Antibody substitutions at the surface of an HTH HARE-type domain

This site asks an antibody to cover a chemically mixed surface, where acidic helical side chains lie among aliphatic groups, histidines, a tyrosine and an arginine. Burying the nonpolar parts is favorable, but polar groups stripped of water need new partners. The target is an HTH HARE-type domain-containing protein from Rubrobacteraceae.

Target sequence: MDFKTAARLVLEEVGHPLHYGDITEIALESGYLKSAGRTPHNTMRARLSVDVRDNEESPFRQTAPGVYGLKEGGP

Starting Fv: VH: EVQLVQSGAEVKKPGASVKVSCKASGYTIIYHVMHWVRQAPGQGLEWIGGIWLFSGYTIYRRKFQGRVTMTADTSTSTVYMELSSLRSEDTAVYYCARSYGFSLAYWGQGTLVTVSS VL: DVQVTQSPSSLSASVGDRVTITCRSSQSLDLEKDFSLLSWYLHKPGKAPQLLIYEGSFRFSGVPDRFSGSGSGTDFTLTISSLQPEDFATYYCMQSAQDPLTFGQGTKVEIK

Backbone model:
């Protein structure tokens, strides 16, 4: 699955904001991401930061530098 | 709030083993790595290894490979570090520390382990 | 292994002084241009270490704004803009770009 869908699932399961590095590790351990030989932590950071910045309907919110959670309401 | 409470001080003879516990509260322990760090008297901080509680995967610093074992009991939210074949240079304060991304944000109070003949 | 070396090993300063501590790594710690896998810790005798700065420049929750981190690549700096009596401690940098995690040797800051 893609990085944003994986992040949403991880954040729903954990129930609170997480650093993007932790989101990535849990997503890999859960089998949501099939990353090999790439930089999955950098990709996760980029996808979440761009989505929060550019997507008015993003389900994500940034609570601290590098830390993301889910919006209460969503789209 | 995240809290890590460690077991009490230990005095051991060379060749013995020690098992230090770290009881976690305020978060779901399977979602985070628990690290162990020690400080010998007059020395700096030294990383020993970590356990990824989600999978039970462990990684140890090479100098401790074969002498250290990290385990967890998720039913009691407790992580353990066992160090065997103790030497006098293993005298140190041992800390558990929970990950926060690539950093160590939450620390136990420390456990003094003294190894003396 | 990635080595990190702090400078100075110790210093003495007065309350209100600006203090800088440097950390140099044997390899680049950059995750990206703006993000480096270097963190700073405060450690007082008899207490647990405390995280001050993560990813090179971000203050951890509850850390006073007199603490700031800067730098990238191999060269990093912790700055205390106005030293307070409670800032007497030993400071450590730590790299987490590669296993094993490694700490600098520490910088002891004495108030006087």
């Amino acid at each position: 699955m893609d990085f944003k869908t994986a992040a949403r699932l991880v954040l729903e399961e954990v129930g609170h904001p997480l650093h993007y590095g932790d989101i990535t590790e849990i997503a890999l351990e859960s089998g949501y991401l099939k990353s090999a030989g790439r930089t999955p932590h950098n990709t996760m950071r980029a996808r979440l930061s761009v989505d929060v910045r550019d997507n008015e309907e993003s389900p994500f919110r940034q609570t601290a530098p590098g830390v993301y959670g889910l919006k209460e309401g969503g789209p | 709030e995240v809290q890590l409470v460690q077991s009490g001080a230990e005095v051991k003879k060379p060749g013995a083993s020690v098992k230090v516990s770290c009881k976690a509260s305020g978060y779901t322990i399977i979602y985070h790595v628990m690290h162990w760090v020690r400080q010998a008297p007059g020395q700096g901080l030294e990383w020993i290894g970590g356990i990824w509680l989600f999978s039970g995967y462990t990684i140890y610093r090479r100098k401790f490979q074969g002498r250290v074992t990290m385990t967890a009991d998720t039913s009691t939210s407790t992580v353990y570090m066992e160090l065997s074949s103790l030497r006098s240079e293993d005298t140190a304060v041992y800390y558990c520390a929970r990950s926060y991304g690539f950093s160590l944000a939450y620390w136990g109070q420390g456990t003094l382990v003294t190894v003396s003949s | 292994d990635v080595q990190v070396t702090q400078s100075p090993s110790s210093l003495s300063a007065s309350v209100g002084d600006r203090v800088t501590i440097t950390c140099r790594s044997s390899q680049s710690l950059d995750l990206e241009k703006d993000f480096s896998l270097l963190s700073w810790y405060l450690h007082k005798p008899g207490k647990a270490p405390q995280l001050l700065i993560y990813e090179g420049s971000f203050r951890f929750s509850g850390v006073p704004d007199r603490f700031s981190g800067s730098g990238s690549g191999t060269d990093f700096t912790l700055t205390i803009s106005s030293l307070q009596p409670e800032d007497f401690a030993t400071y450590y940098c730590m790299q987490s770009a590669q296993d094993p995690l490694t700490f600098g040797q520490g910088t002891k800051v004495e108030i006087k």

All structures and outcomes here come from computation, not experiment. HC and LC mark the antibody's heavy and light chains, and residues without a chain label belong to the target. Numbering runs sequentially along each chain. Each trial is compared with the reference, the best design up to that point.

Trial 1. HC p.Val33Gln + p.Trp52Phe + p.Phe54Leu is predicted to bind far more tightly and becomes the reference. HC Leu54 keeps the old ring's contact with Glu29 and adds Ile26, HC Phe52 lies against Glu25 as the tryptophan did, and HC Gln33 grazes Glu25 where valine had no steady partner. Leucine may fit this helix better, although the trial cannot apportion the gain.

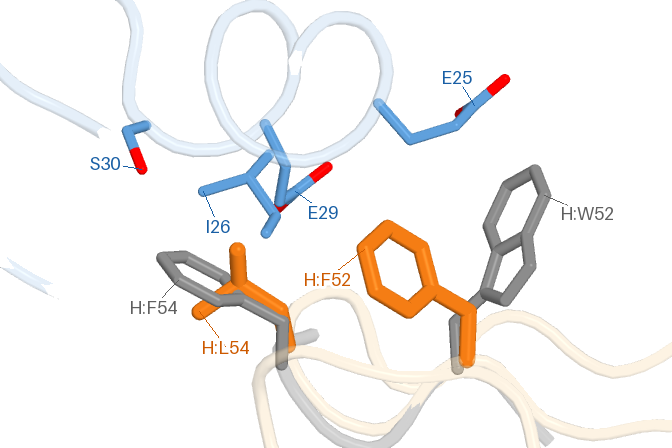
HC p.Trp52Phe + p.Phe54Leu beside Glu25, Ile26 and Glu29, with old side chains gray, new ones orange and target residues blue. These views use one predicted model apiece and draw its polar contacts as dashes; the description keeps to bonds found in a majority of the models.

Trial 2. With LC p.Leu31Phe + p.Glu32Ser + p.Phe58Asp, predicted binding is much weaker. In the reference, LC Leu31 and LC Glu32 meet Asn42, the latter through a hydrogen bond, while LC Phe58 covers Pro65. The variant has no reliable pose, so a penalty for placing a carboxylate against proline is only one possibility.

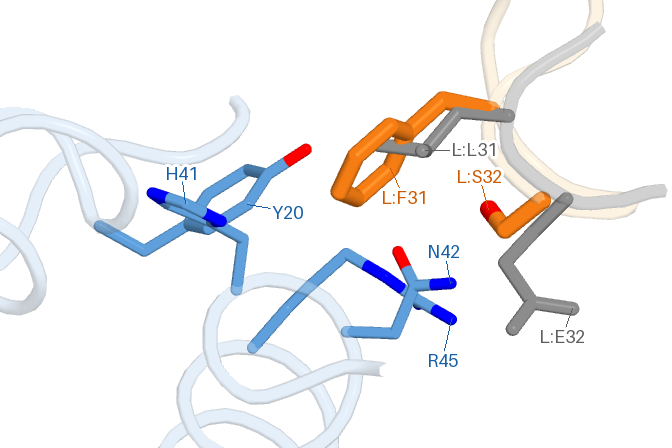
LC p.Leu31Phe + p.Glu32Ser, overlaid on the reference pose near Tyr20, Asn42 and Arg45.

Trial 3. LC p.Tyr54Phe is predicted to bind far more weakly. This framework tyrosine rests on Pro65 and hydrogen-bonds to its backbone, and the variant cannot be placed with confidence. Since only the hydroxyl is removed, that bond probably helps anchor the light chain.

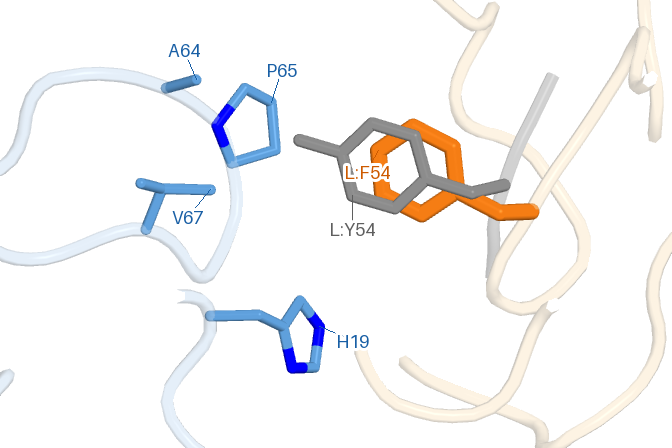
LC p.Tyr54Phe with His19, Ala64, Pro65 and Val67.

Trial 4. HC p.Tyr31Asn sharply weakens predicted binding. The tyrosine spans Glu13, Val14 and Ile26 and hydrogen-bonds to Glu13. No dependable pose emerges for asparagine, which is presumably too short and polar to cover the two aliphatic side chains.

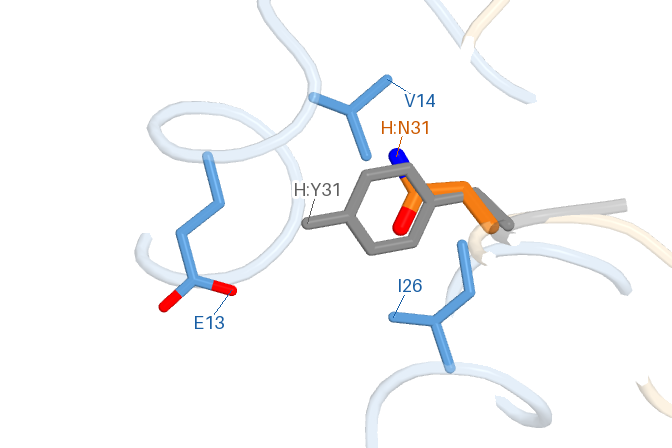
HC p.Tyr31Asn beside Glu13, Val14 and Ile26.

Trial 5. HC p.Leu54Phe, a return to the starting residue, is predicted to bind much more weakly. The ring retains Glu29 but loses Ile26, and LC Glu32 loses its hydrogen bond to Asn42. This isolates one substitution from trial 1 and suggests that a branched aliphatic group fits here better than a flat ring.

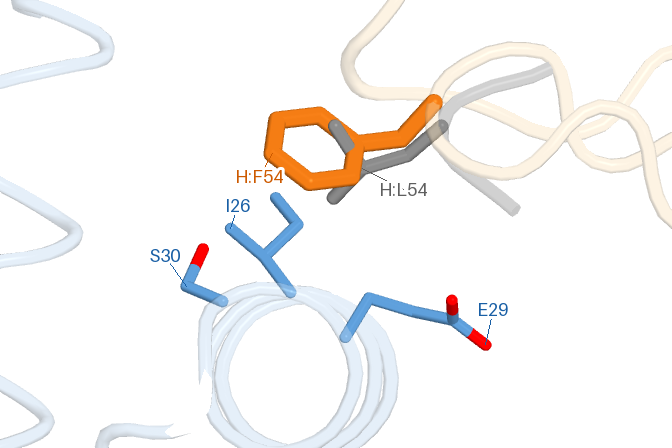
HC p.Leu54Phe with Ile26, Glu29 and Ser30.

Trial 6. For HC p.Tyr31Phe + p.Phe102Asn, the prediction is far weaker binding. HC Phe102 lies across His19, Tyr20, Gly21 and His41, whereas the asparagine hydrogen-bonds to Tyr20, Asn42 and Arg45 in a shifted pose. HC residue 31 leaves its helical patch for His16, Pro17 and His19. The backbone bond from HC Gly101 to Asp22 disappears, as does packing on Glu29 by HC Leu54 and on Val67 by HC Tyr100. The new polar contacts apparently cannot repay those losses.

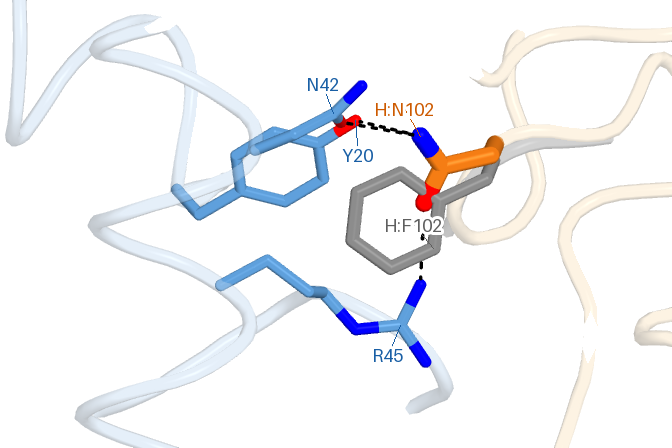
HC p.Phe102Asn near Tyr20, Asn42 and Arg45, with the reference antibody overlaid on the new pose.

Trial 7. HC p.Gly101Arg + LC p.Leu31Ser + LC p.Glu55Tyr is expected to bind far more weakly. The original residues supply the backbone bond to Asp22, packing on Asn42 and a hydrogen bond to His19, respectively. Arginine may crowd a close approach that glycine allows, but with three substitutions and no trustworthy pose the cause stays open.

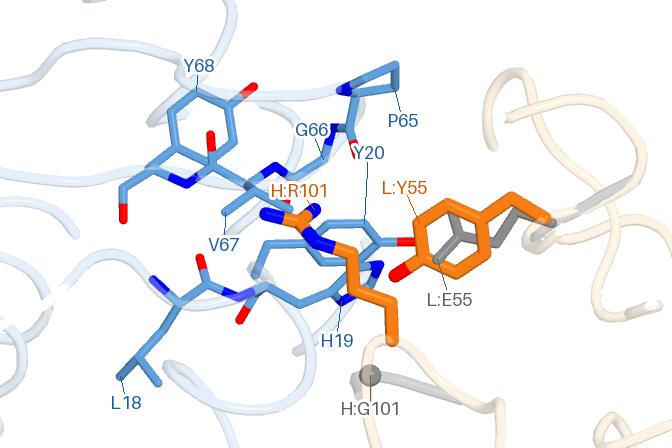
HC p.Gly101Arg + LC p.Glu55Tyr, overlaid on the reference pose near His19, Tyr20 and Pro65.

Trial 8. HC p.His32Phe + p.Tyr100Phe is predicted to bind more tightly, and both substitutions enter the reference. HC Phe32 packs against His16, Leu18 and Asp22, which the histidine only brushed. HC Phe100 keeps Val67 and adds His19. Less polar rings seem to settle better here, though neither substitution is tested alone.

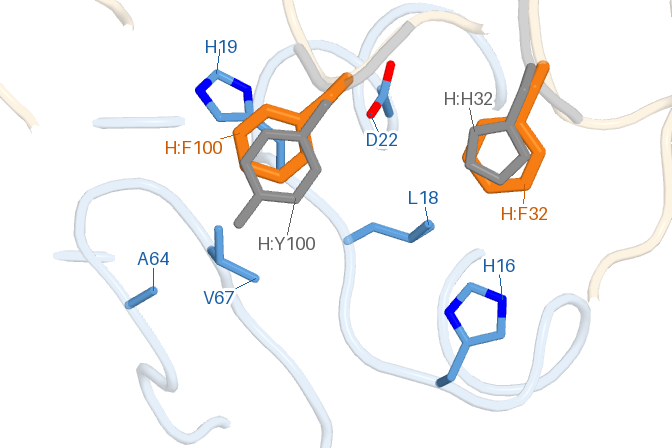
HC p.His32Phe + p.Tyr100Phe among His16, Leu18, His19, Asp22 and Val67.

Trial 9. HC p.Gly101Gln + LC p.Phe35Glu gives much weaker predicted binding. In the reference, the glycine bonds to Asp22 and LC Phe35 lies against Asn42 and Arg45. Glutamate could in principle pair with that arginine, but no convincing pose forms. Either the lost ring or the added bulk at HC 101 could be responsible.

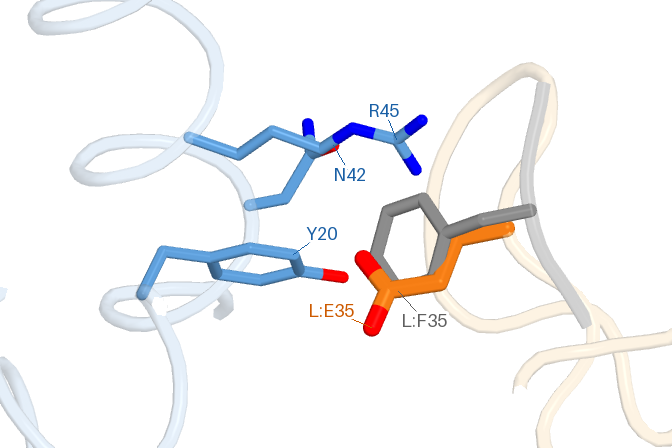
LC p.Phe35Glu, overlaid on the reference pose beside Tyr20, Asn42 and Arg45.

Trial 10. HC p.Ser99Thr leaves predicted binding about the same and is not kept. Both residues merely skim Asp22, so the extra methyl seems to find little to do. HC Ser55 loses its packing on Glu29 without evident cost.

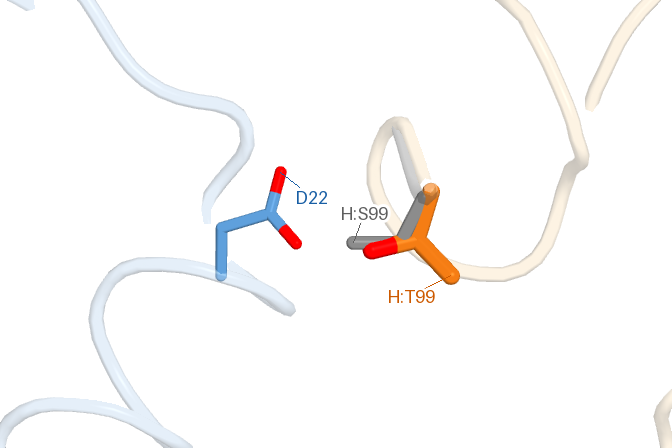
HC p.Ser99Thr beside Asp22.

Trial 11. HC p.Phe32Tyr + HC p.Phe102His + LC p.Asp34Ser is predicted to bind more weakly. HC Tyr32 gives up His16, HC His102 gives up His19 and Gly21, and LC Ser34 loses a marginal contact with Arg45. Elsewhere, HC Phe52 gains Glu25, while HC Ser55 and LC Glu32 lose packing. Reduced coverage by the two more polar rings is a plausible cause.

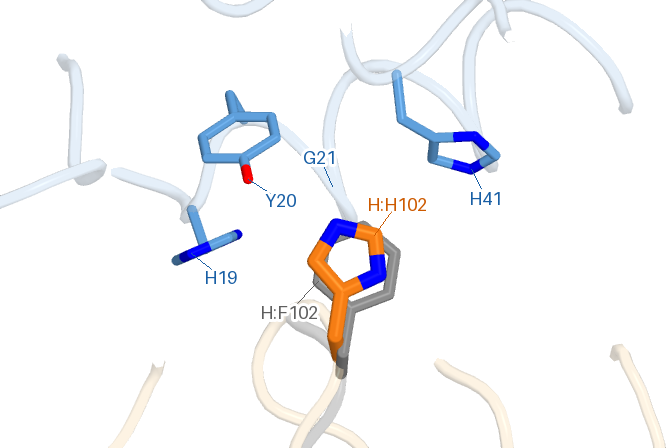
HC p.Phe102His with His19, Tyr20, Gly21 and His41.

Trial 12. With HC p.Leu54Gln + LC p.Tyr54Val, the antibody is predicted to bind far more weakly. Glutamine stays on Glu29 and exchanges packing on Ser30 for a hydrogen bond. Valine loses the tyrosine's contacts with His19 and Pro65, including the backbone bond. Given trial 3, that loss probably matters, and a salt bridge gained between LC Glu32 and Arg45 does not rescue the design.

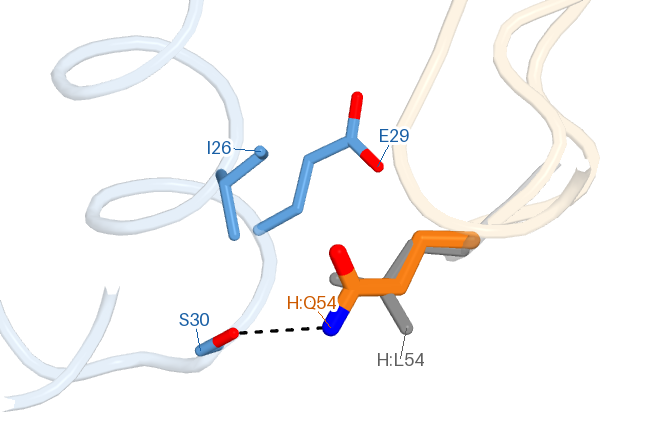
HC p.Leu54Gln beside Ile26, Glu29 and Ser30.

Trial 13. HC p.Leu54Lys + p.Phe100Glu greatly weakens modelled binding. Charges replace a leucine that here touches Glu29 and Ser30, and a ring that covers His19 and Val67. Lysine might seem a match for Glu29, but no reliable pose results, perhaps because too much nonpolar packing is sacrificed.

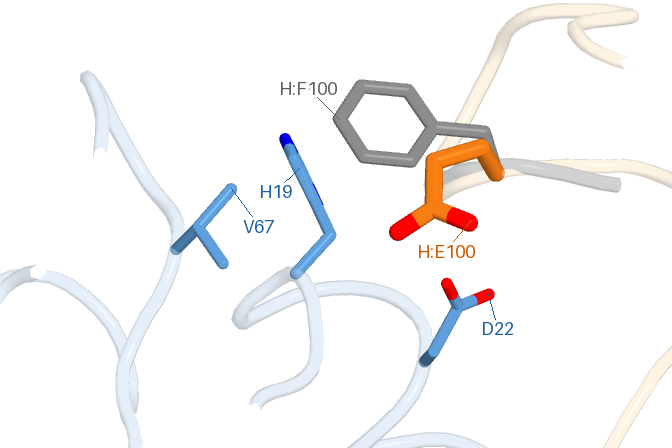
HC p.Phe100Glu, overlaid on the reference pose near His19, Asp22 and Val67.

Trial 14. LC p.Asp34Thr is predicted to bind about as tightly as the reference, which stands. Threonine packs against Arg45 and hydrogen-bonds to it, where aspartate hardly reached it, but LC Tyr54 loses its contact with His19. The two effects may cancel.

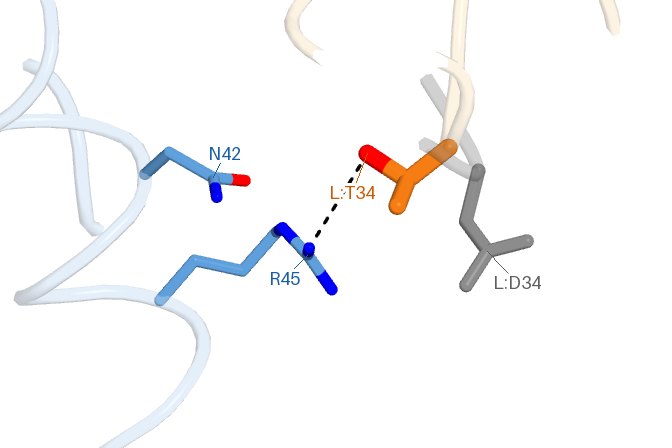
LC p.Asp34Thr with Asn42 and Arg45.

Trial 15. For HC p.Tyr31Ile + p.Gly101Asn, much weaker binding is predicted. The substitutions affect both the ring covering Val14 and Ile26 and the glycine bonded to Asp22, and the variant's placement is uncertain. Isoleucine may lack the ring's reach, or asparagine may not fit where glycine does.

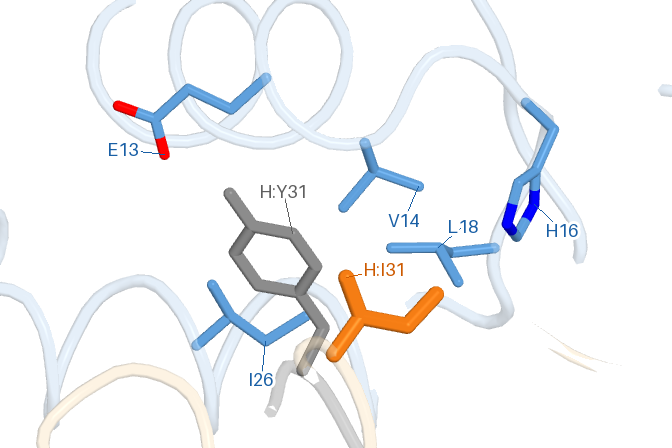
HC p.Tyr31Ile near Glu13, Val14 and Ile26.

Trial 16. LC p.Glu32Ser is predicted to bind more tightly and is carried forward. The glutamate's packing on Asn42 gives way to a serine hydrogen bond with Arg45, and LC Leu31 gains Tyr20. A new bond to Arg45 brought no net gain in trial 14, so the smaller side chain may also help by letting the loop settle. This substitution was part of trial 2, whose loss now seems more likely to stem from its companions.

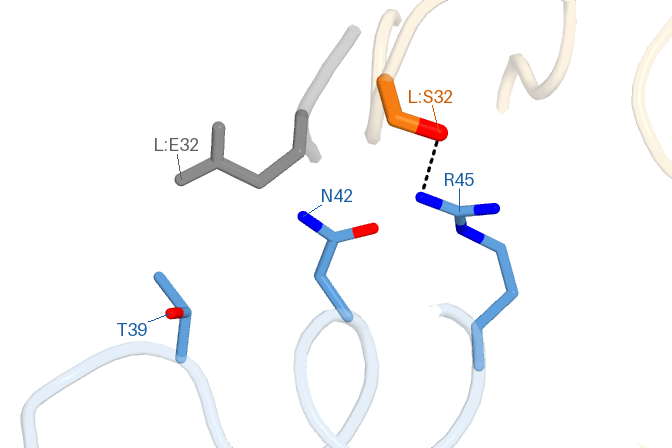
LC p.Glu32Ser beside Thr39, Asn42 and Arg45.

The best design is that of trial 16, carrying HC p.His32Phe + p.Val33Gln + p.Trp52Phe + p.Phe54Leu + p.Tyr100Phe and LC p.Glu32Ser. It is predicted to bind far more tightly than the start, with a confidently modelled interface.

Final Fv: VH: EVQLVQSGAEVKKPGASVKVSCKASGYTIIYFQMHWVRQAPGQGLEWIGGIFLLSGYTIYRRKFQGRVTMTADTSTSTVYMELSSLRSEDTAVYYCARSFGFSLAYWGQGTLVTVSS VL: DVQVTQSPSSLSASVGDRVTITCRSSQSLDLSKDFSLLSWYLHKPGKAPQLLIYEGSFRFSGVPDRFSGSGSGTDFTLTISSLQPEDFATYYCMQSAQDPLTFGQGTKVEIK

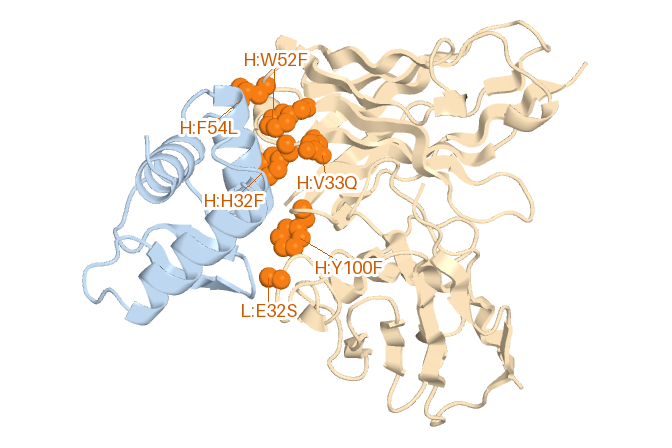
The whole final complex, with the target pale blue, the antibody pale orange and side chains that differ from the start as orange spheres.

The predictions favor broad aromatic coverage of this target: HC Tyr31 over Val14 and Ile26, HC Phe32 on Leu18, HC Phe100 on His19 and Val67, and HC Phe102 across His19, Tyr20, Gly21 and His41. Along the helix bearing Glu25 and Glu29, they favor leucine over phenylalanine at HC 54, next to HC Phe52. LC Phe35 on Tyr20 and Arg45 and LC Phe58 on Pro65 extend the coverage, although most of these rings were varied only in combination.

Among polar contacts, they favor the LC Tyr54 hydroxyl at the Pro65 backbone and a small serine at LC 32 beside Arg45. The best design also keeps LC Glu55 bonded to His19 and Tyr20, and the HC Gly101 backbone bonded to Asp22. Every variant that gave this glycine a side chain fared much worse, though always alongside other substitutions. The predictions likewise argue against trading the packing residues for charged or small polar ones, even where a new hydrogen bond or an opposite charge looks inviting.